# Reading the interface of a minibinder against an organic solvent tolerance-like protein

The target is an organic solvent tolerance-like N-terminal domain-containing protein from Rhodobacterales, and the sequence here may be one domain of it.

Target sequence: MIRAFAFLSLLALCQAAAAQTNLNLGSIDADPSLPVEVTAESLSVDQQTGEARFSGNVVIGQGDLRLAAAEVIVVYSEASGEIARLRASGGVTFVTPTEAAEAQAADYDLTAGTLTLTGEVLLTQGANALSANRMVVNLTTGTAQLDGQVRTVLAPQGTP

The site consists of β-strands and their neighbouring loops. A 63-residue minibinder meets it with two helices, several loop residues and a strand that pairs with one of the target's own.

Starting binder sequence: QYAGLSPEERREYARRAREYLFNREDQVIIDAEANTRESMREAYEEVARHPDAKRYKVRFRPQ

The predicted pose of the binder on its target:
Amino acid sequence: MIRAFAFLSLLALCQAAAAQTNLNLGSIDADPSLPVEVTAESLSVDQQTGEARFSGNVVIGQGDLRLAAAEVIVVYSEASGEIARLRASGGVTFVTPTEAAEAQAADYDLTAGTLTLTGEVLLTQGANALSANRMVVNLTTGTAQLDGQVRTVLAPQGTP
Amino acid sequence: QYAGLSPEERREYARRAREYLFNREDQVIIDAEANTRESMREAYEEVARHPDAKRYKVRFRPQ
């Protein structure tokens, strides 16, 4: 009788291991409430829509994160007129003190505290690398979720 | 280009990217603050008064 209960408990533990697309991004201190700084070589504002565009070696900084792009467009909340999103394009590089990623574009939702990288995403964390079509970074929790053709690039030294 | 790099080459590429991106702030000539559509237009007007500046910074607080 006692052996049957232990066997059932072991089977339940085996069922917990299936979905491994989430990563901790180390000790990221990218508090989404910190000021966001955008630096660029050019800024333009559309007179009709108020759409702001940063261009030329654009860098978004907040705490311990940096996001480089060719162009960043500012998107406002329709309700409040406050800045709600930053949309980066033209090839992007995302870095923290411990991670680096490349993609074709990124979307920073300042309200949700999420950064979404899209287009041939390659994430490097130490000796490990992952590729995917999309990566969503939750800046509040310091986690990333990759999806779309997720592949691990194994290190040669790490292979038995 | 990340593809095809050894682990050591990937670490070096990442190290160089961090060094470059964390050290860019020393080139800012104009430093403006904006949090709304209206204050972003004001930041643009300040930038436009300095056509010879090489880089601009705009700061805002997320909502």

All structures and changes in binding described here come from computation, and none has been measured. Each variant adds one mutation to the best design so far and is compared with that design.

## The loop before the binder's second strand

Does Lys54Gln compromise recognition of the target?

No, predicted recognition is about the same. Lysine and glutamine both only graze target Ala40 and Glu41, which suggests that a positive charge contributes little at this loop position. The mutation is not carried forward.

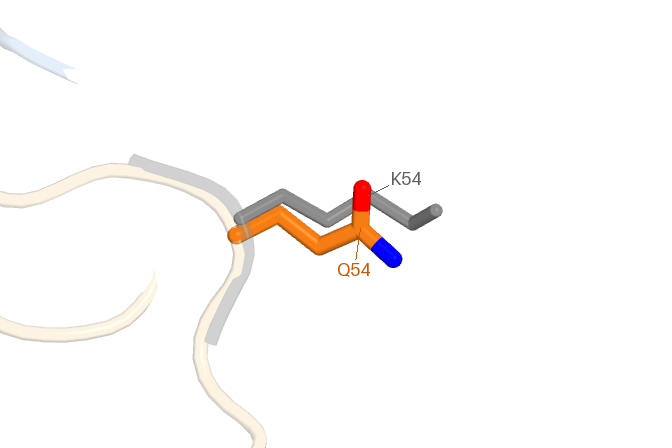
Lys54Gln, with the old side chain in gray and the new one in orange; target residues, blue in the close-ups, are too distant to be drawn here. In every panel, a dashed line is a polar contact in that particular model; the text goes by what most predictions agree on, which may be fewer bonds.

How would you characterise the impact of Lys54Arg on the bound state?

Its predicted stability is essentially unaltered. Arginine makes the same glancing approach to target Ala40 and Glu41. Elsewhere, binder Arg11 gains contact with target Gly126, while binder Phe60 loses target Leu110. Lys54 stays.

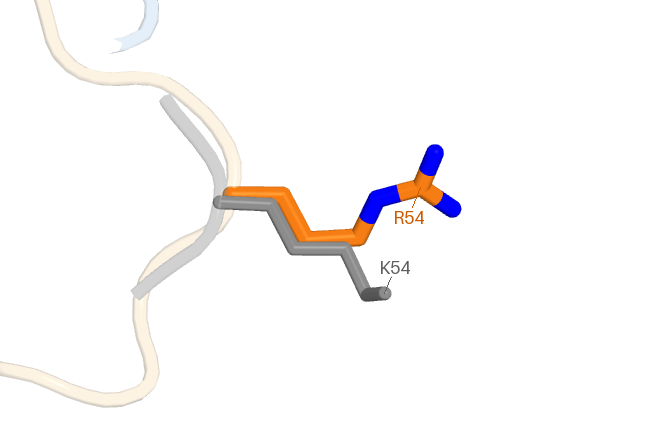
Lys54Arg, with no target residue near enough to draw.

## The two helices and the loop before the second

Does Met40Arg improve binding, or is it a liability?

It is predicted to be a severe liability. Met40, on the binder's second helix, sits against target Leu43, Ala52, Phe54, Val74 and Tyr76. With arginine, the binder cannot be placed reliably on the target. The likely cause is the cost of burying a charge among these hydrophobic side chains.

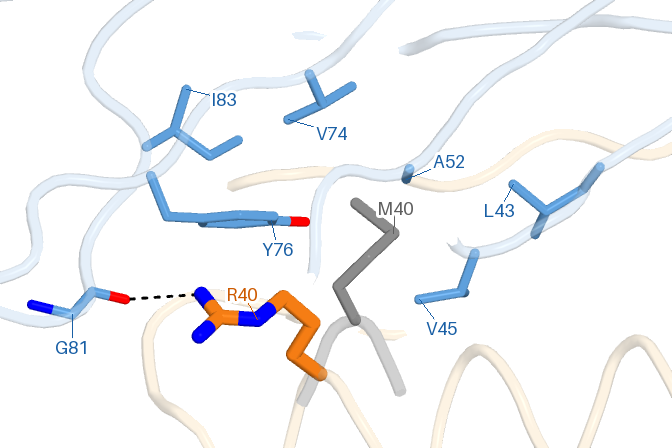
Met40Arg among target residues including Leu43, Ala52, Val74 and Tyr76.

Arg18Lys would impair recognition of the target: true?

Not true; predicted recognition stays steady. Arg18, on the binder's first helix, lies along target Val95 to Thr98 and hydrogen-bonds to the backbone of target Thr96, Pro97 and Glu99. Lysine covers much the same stretch and bonds to the backbone of target Thr98 instead. Either long, positive side chain seems able to serve this loop, and the starting design remains the best so far.

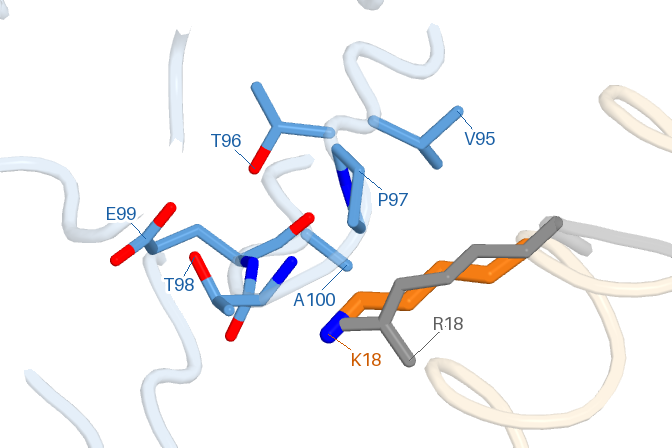
Arg18Lys beside the target stretch from Val95 to Ala100.

Does Asn35Met leave binding intact?

Yes, and predicted binding improves greatly. Asn35, in the loop before the binder's second helix, makes a backbone hydrogen bond with target Ile83. Methionine keeps that bond and adds packing against target Val36, Ile83 and Leu110. Covering this hydrophobic patch probably outweighs the losses elsewhere, which include the hydrogen bonds from binder Arg55 to target Thr39. This variant becomes the best design so far.

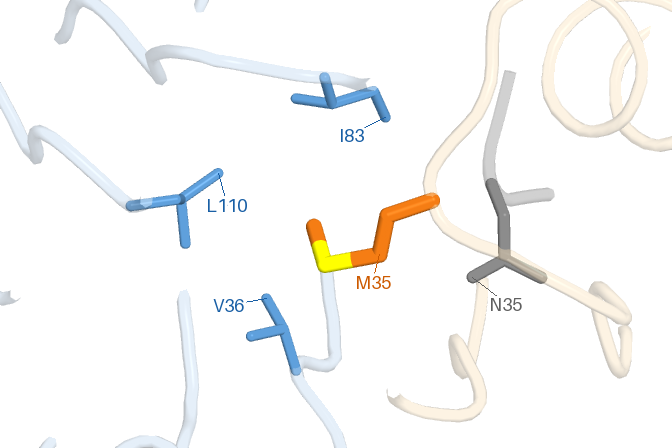
Asn35Met with target Val36, Ile83 and Leu110.

Would leaving Ala43Tyr off the panel mean missing a better binder?

No, predicted binding declines sharply. On the binder's second helix, alanine only brushes target Leu43, whereas tyrosine rests against it. However, binder Met35 loses target Val36 and Leu110, and binder Met40 loses target Ile83. The large ring may win its own contact by prising nearby ones apart, so Ala43 is retained.

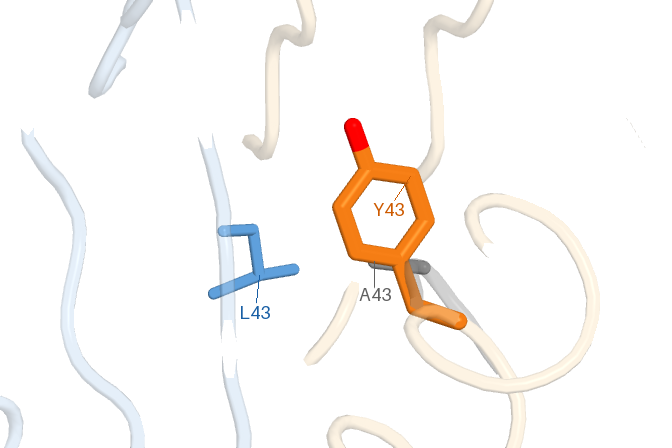
Ala43Tyr next to target Leu43.

Does Arg15Phe compromise recognition of the target?

No, recognition is predicted to improve. Arg15, on the binder's first helix, has no lasting target contact, while phenylalanine lies against target Val95, Thr96 and Pro97. Their nonpolar surfaces plausibly suit an aromatic ring.

The pose also shifts. Binder Arg18 gives up its hydrogen bonds to target Thr96 and Pro97, and binder Arg11 moves onto this loop, bonding to the backbone of target Pro97 and touching target Thr98 and Glu99. The best design so far now carries Arg15Phe/Asn35Met.

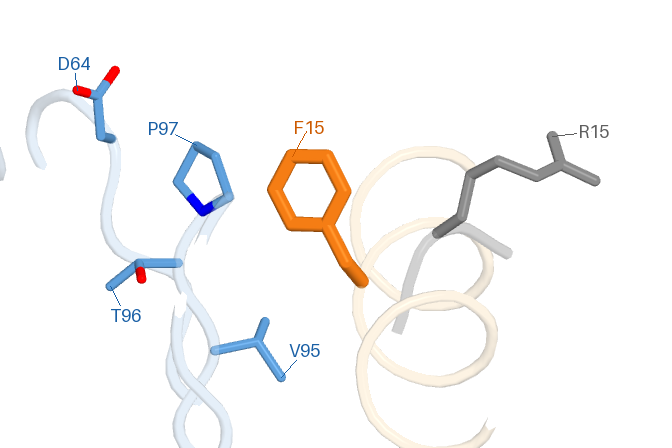
Arg15Phe with target Asp64, Val95, Thr96 and Pro97, the old binder laid onto the new pose.

What is the impact of Phe15Asn on the bound state?

The modelled bound state is strongly destabilised. The ring's contacts with target Val95, Thr96 and Pro97 disappear, and asparagine finds no steady partner. The pose shifts, and binder Arg11 loses its hydrogen bond to target Pro97. Asparagine is probably too short and polar for this surface, and Phe15 stays.

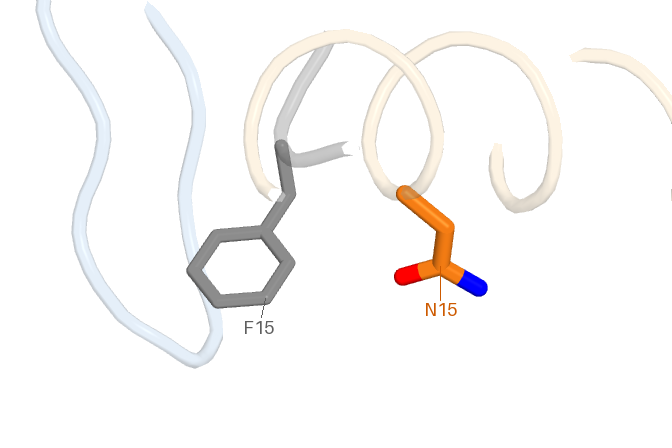
Phe15Asn, the old binder laid onto the new pose, with no target residue close enough to show.

Is Met35Ile an improvement or a liability?

It is a major liability for predicted binding. Methionine's packing against target Val36, Ile83 and Leu110 and its backbone bond to target Ile83 give way to faint contacts with target Val74, Tyr76, Glu82 and Leu110, in a shifted pose. Hydrophobicity alone appears insufficient. Isoleucine is shorter and branches next to the backbone, so it may lack the reach and flexibility of Met35, which is kept.

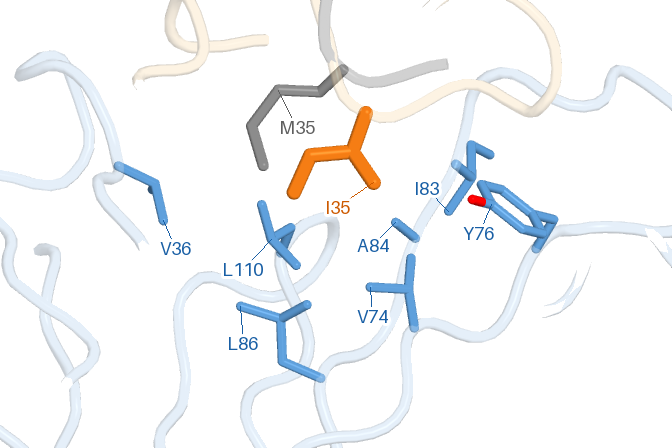
Met35Ile among target residues including Val36, Val74, Tyr76, Ile83 and Leu110.

## The binder's N-terminus and first helix

Is it true that Ala3Val would impair recognition?

True, predicted recognition is impaired. In the binder's opening loop, alanine skims target Pro160 and valine skims target Val153. Binder Arg11 loses its hold on target Pro97, Thr98 and Glu99, but the marginal contacts at position 3 do not explain why. The mutation is set aside.

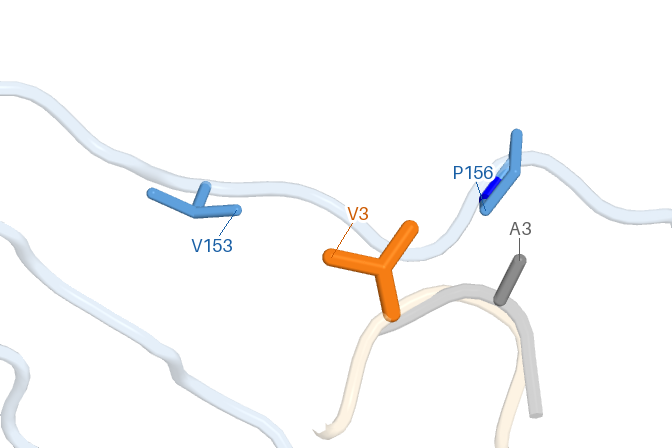
Ala3Val with target Val153 and Pro156, the old binder laid onto the new pose.

Does binding remain intact with Arg11Met?

Yes, predicted binding is essentially untouched. On the binder's first helix, arginine bonds to the backbone of target Pro97 and contacts target Thr98, Glu99 and Ala100. Methionine forfeits the bond but keeps target Thr98 and Glu99 and reaches target Thr124, Gln125 and Gly126. The new packing may offset the loss, and Arg11 remains.

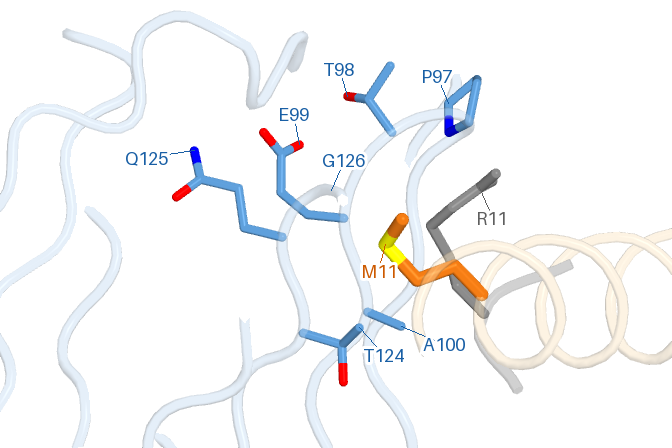
Arg11Met with target Pro97 to Ala100 and Thr124 to Gly126.

If Phe15Met were left out, would a better binder be missed?

No, binding is predicted to decline. Although hydrophobic, methionine does not hold the ring's place on target Val95, Thr96 and Pro97. The pose shifts, with binder Arg18 replacing Arg11 at the backbone of target Pro97. Taken with arginine and asparagine, this suggests that the broad, rigid face of phenylalanine matters here.

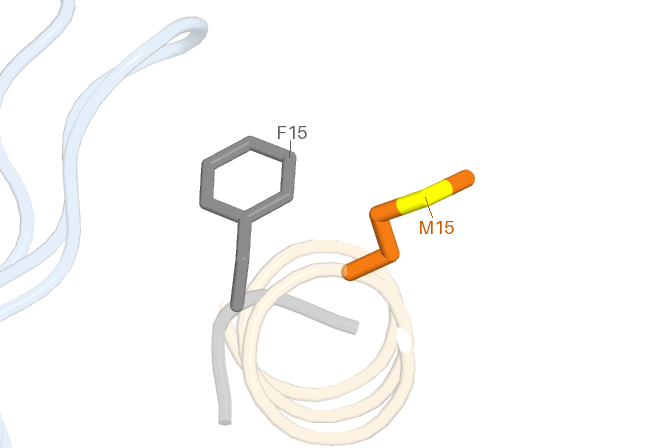
Phe15Met, the old binder laid onto the new pose, with no target residue in drawing range.

Does Glu19Arg compromise recognition of the target?

Yes, predicted recognition is compromised. Glu19, on the binder's first helix, forms a salt bridge with target Arg66, whereas arginine makes no persistent contact. The pose shifts and binder Arg18 again takes over the target loop from Arg11. Reversing the charge probably turns an attraction into a repulsion, so Glu19 stays.

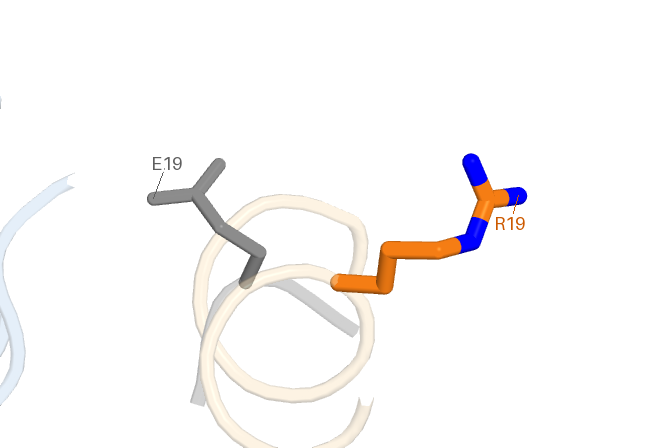
Glu19Arg, the old binder laid onto the new pose, with no target residue near enough to appear.

## The binder's second strand and second helix

How does Val58Tyr affect the bound state?

The bound state is predicted to be greatly destabilised. On the binder's second strand, both residues make a backbone hydrogen bond with target Val38 and touch target Phe54, so the local contacts alone do not explain the result. The pose shifts, however, and binder Arg11 loses target Pro97 to Glu99. Making room for tyrosine may displace the binder, and Val58 is kept.

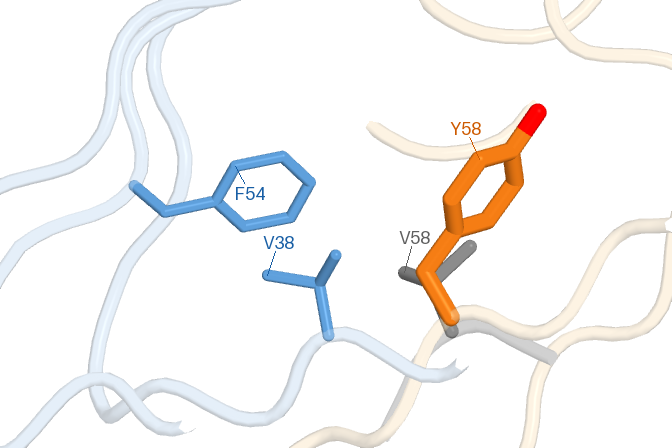
Val58Tyr with target Val38 and Phe54.

Does Met40Tyr help binding or hinder it?

It hinders predicted binding severely. Tyrosine keeps methionine's contacts with target Leu43, Ala52, Phe54 and Val74, adds target Val45, and hydrogen-bonds to the backbone of target Ser44 and Arg53. Yet it loses target Tyr76 and Ile83, and the pose shifts. Given the arginine result, this pocket seems to prefer a side chain both flexible and nonpolar, as Met40 is.

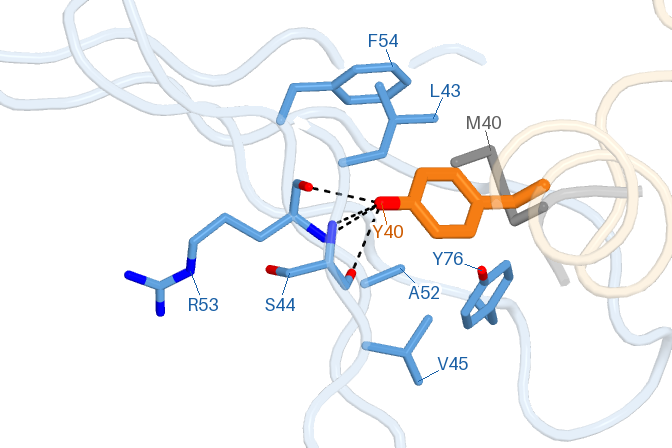
Met40Tyr among target residues including Leu43, Ser44, Arg53, Phe54 and Tyr76.

True or false: Tyr44Trp would impair recognition?

True, recognition is expected to suffer. From the binder's second helix, both rings cover target Leu43, Ser44 and Val45, and tryptophan also reaches target Gln47. Binder Pro7 loses target Ala127, but the contacts give no clear reason for the decline. Tyr44 remains.

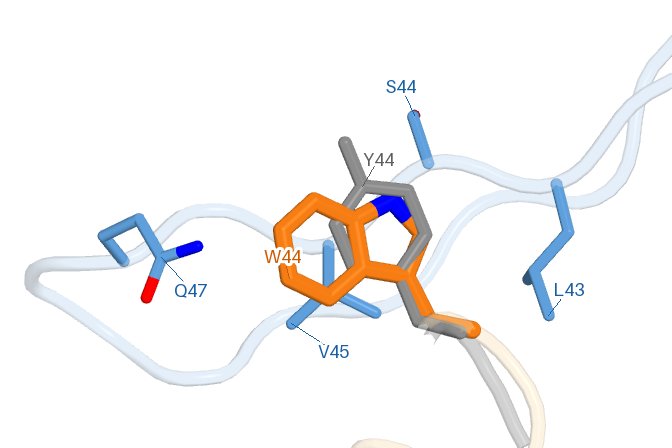
Tyr44Trp with target Leu43, Ser44, Val45 and Gln47.

## Around target Glu82 and Glu37

Does Thr36Asp leave binding intact?

Yes, computed binding is about the same. In this binder loop, threonine leans on target Glu82, while aspartate only grazes target Tyr76, Gly81, Glu82 and Ile83. Threonine's contact seems dispensable, and solvent may screen the added charge. With no clear gain, Thr36 stays.

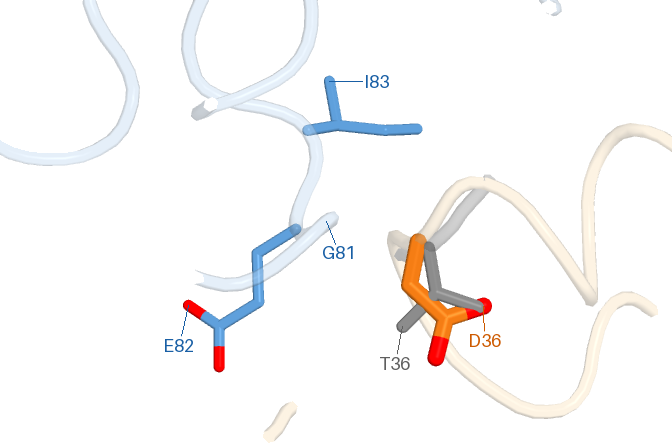
Thr36Asp near target Gly81, Glu82 and Ile83.

Would omitting Lys57Tyr mean overlooking a better binder?

No, predicted binding falls. On the binder's second strand, both side chains lie across target Glu37 and Thr39, but lysine's salt bridge to that glutamate becomes a hydrogen bond from tyrosine. The charge pair is probably worth more than its neutral replacement, and Lys57 is retained.

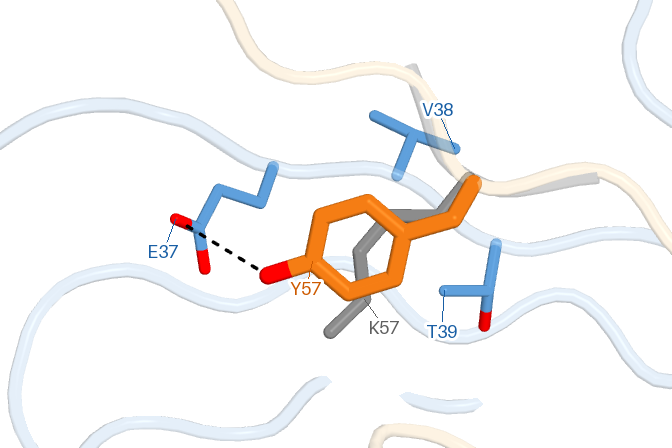
Lys57Tyr with target Glu37, Val38 and Thr39.

Does Phe22Asp compromise recognition of the target?

Yes, modelled recognition is compromised. Phe22, on the binder's first helix, covers target Glu37, Thr39, Val59, Gly61 and Arg66. Aspartate forms a salt bridge with target Arg66, but binder Glu19 loses its own, and the new negative charge sits close to target Glu37. The variant seems to swap one salt bridge for another while losing packing and adding repulsion, and it is not kept.

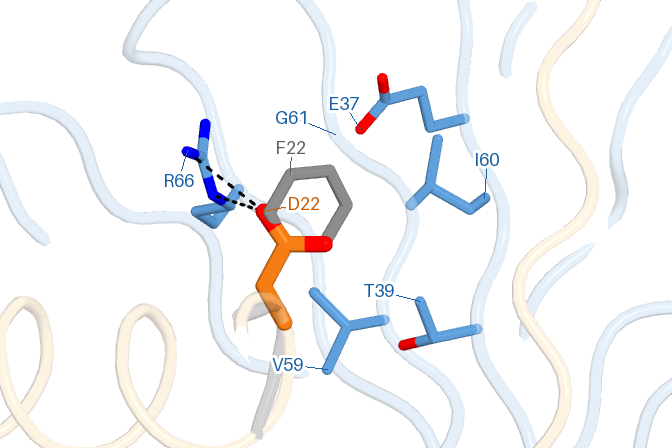
Phe22Asp with target residues including Glu37, Thr39, Val59, Gly61 and Arg66.

## The whole interface

The best design overall is Arg15Phe/Asn35Met. It is predicted to bind far better than the starting design, and its interface is modelled with confidence.

Final binder sequence: QYAGLSPEERREYAFRAREYLFNREDQVIIDAEAMTRESMREAYEEVARHPDAKRYKVRFRPQ

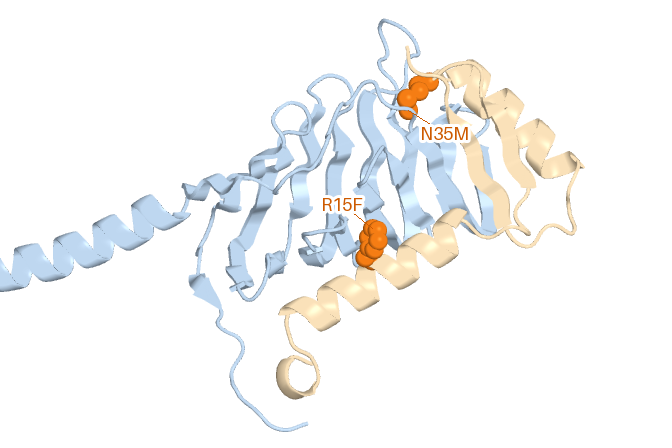
The final complex, with the target in pale blue, the binder in pale orange and the side chains changed by Arg15Phe/Asn35Met as orange spheres.

## What this target wants from a binder

The predictions favour flexible, nonpolar side chains at binder positions 35 and 40. Met35 reaches target Val36, Ile83 and Leu110, and Met40 fills the pocket around target Leu43, Phe54 and Val74. On the first helix they favour aromatic rings, with binder Phe15 against target Val95 to Pro97 and binder Phe22 over target Val59 and Gly61.

The favoured design also pairs its second strand with the backbone of target Val36, Val38 and Ala40. It keeps two salt bridges in particular, from binder Glu19 to target Arg66 and from binder Lys57 to target Glu37. Binder positions 11, 18, 36 and 54 tolerate the substitutions tried, although position 18 is varied only before Phe15 shifts the pose.

The predictions argue against arginine or tyrosine at binder position 40, isoleucine or asparagine at 35, removal of the rings at 15 and 22, and loss of either salt bridge. They also disfavour the larger residues tried in place of binder Ala3, Ala43, Tyr44 and Val58. An added contact appears to help only when the rest of the interface can accommodate it.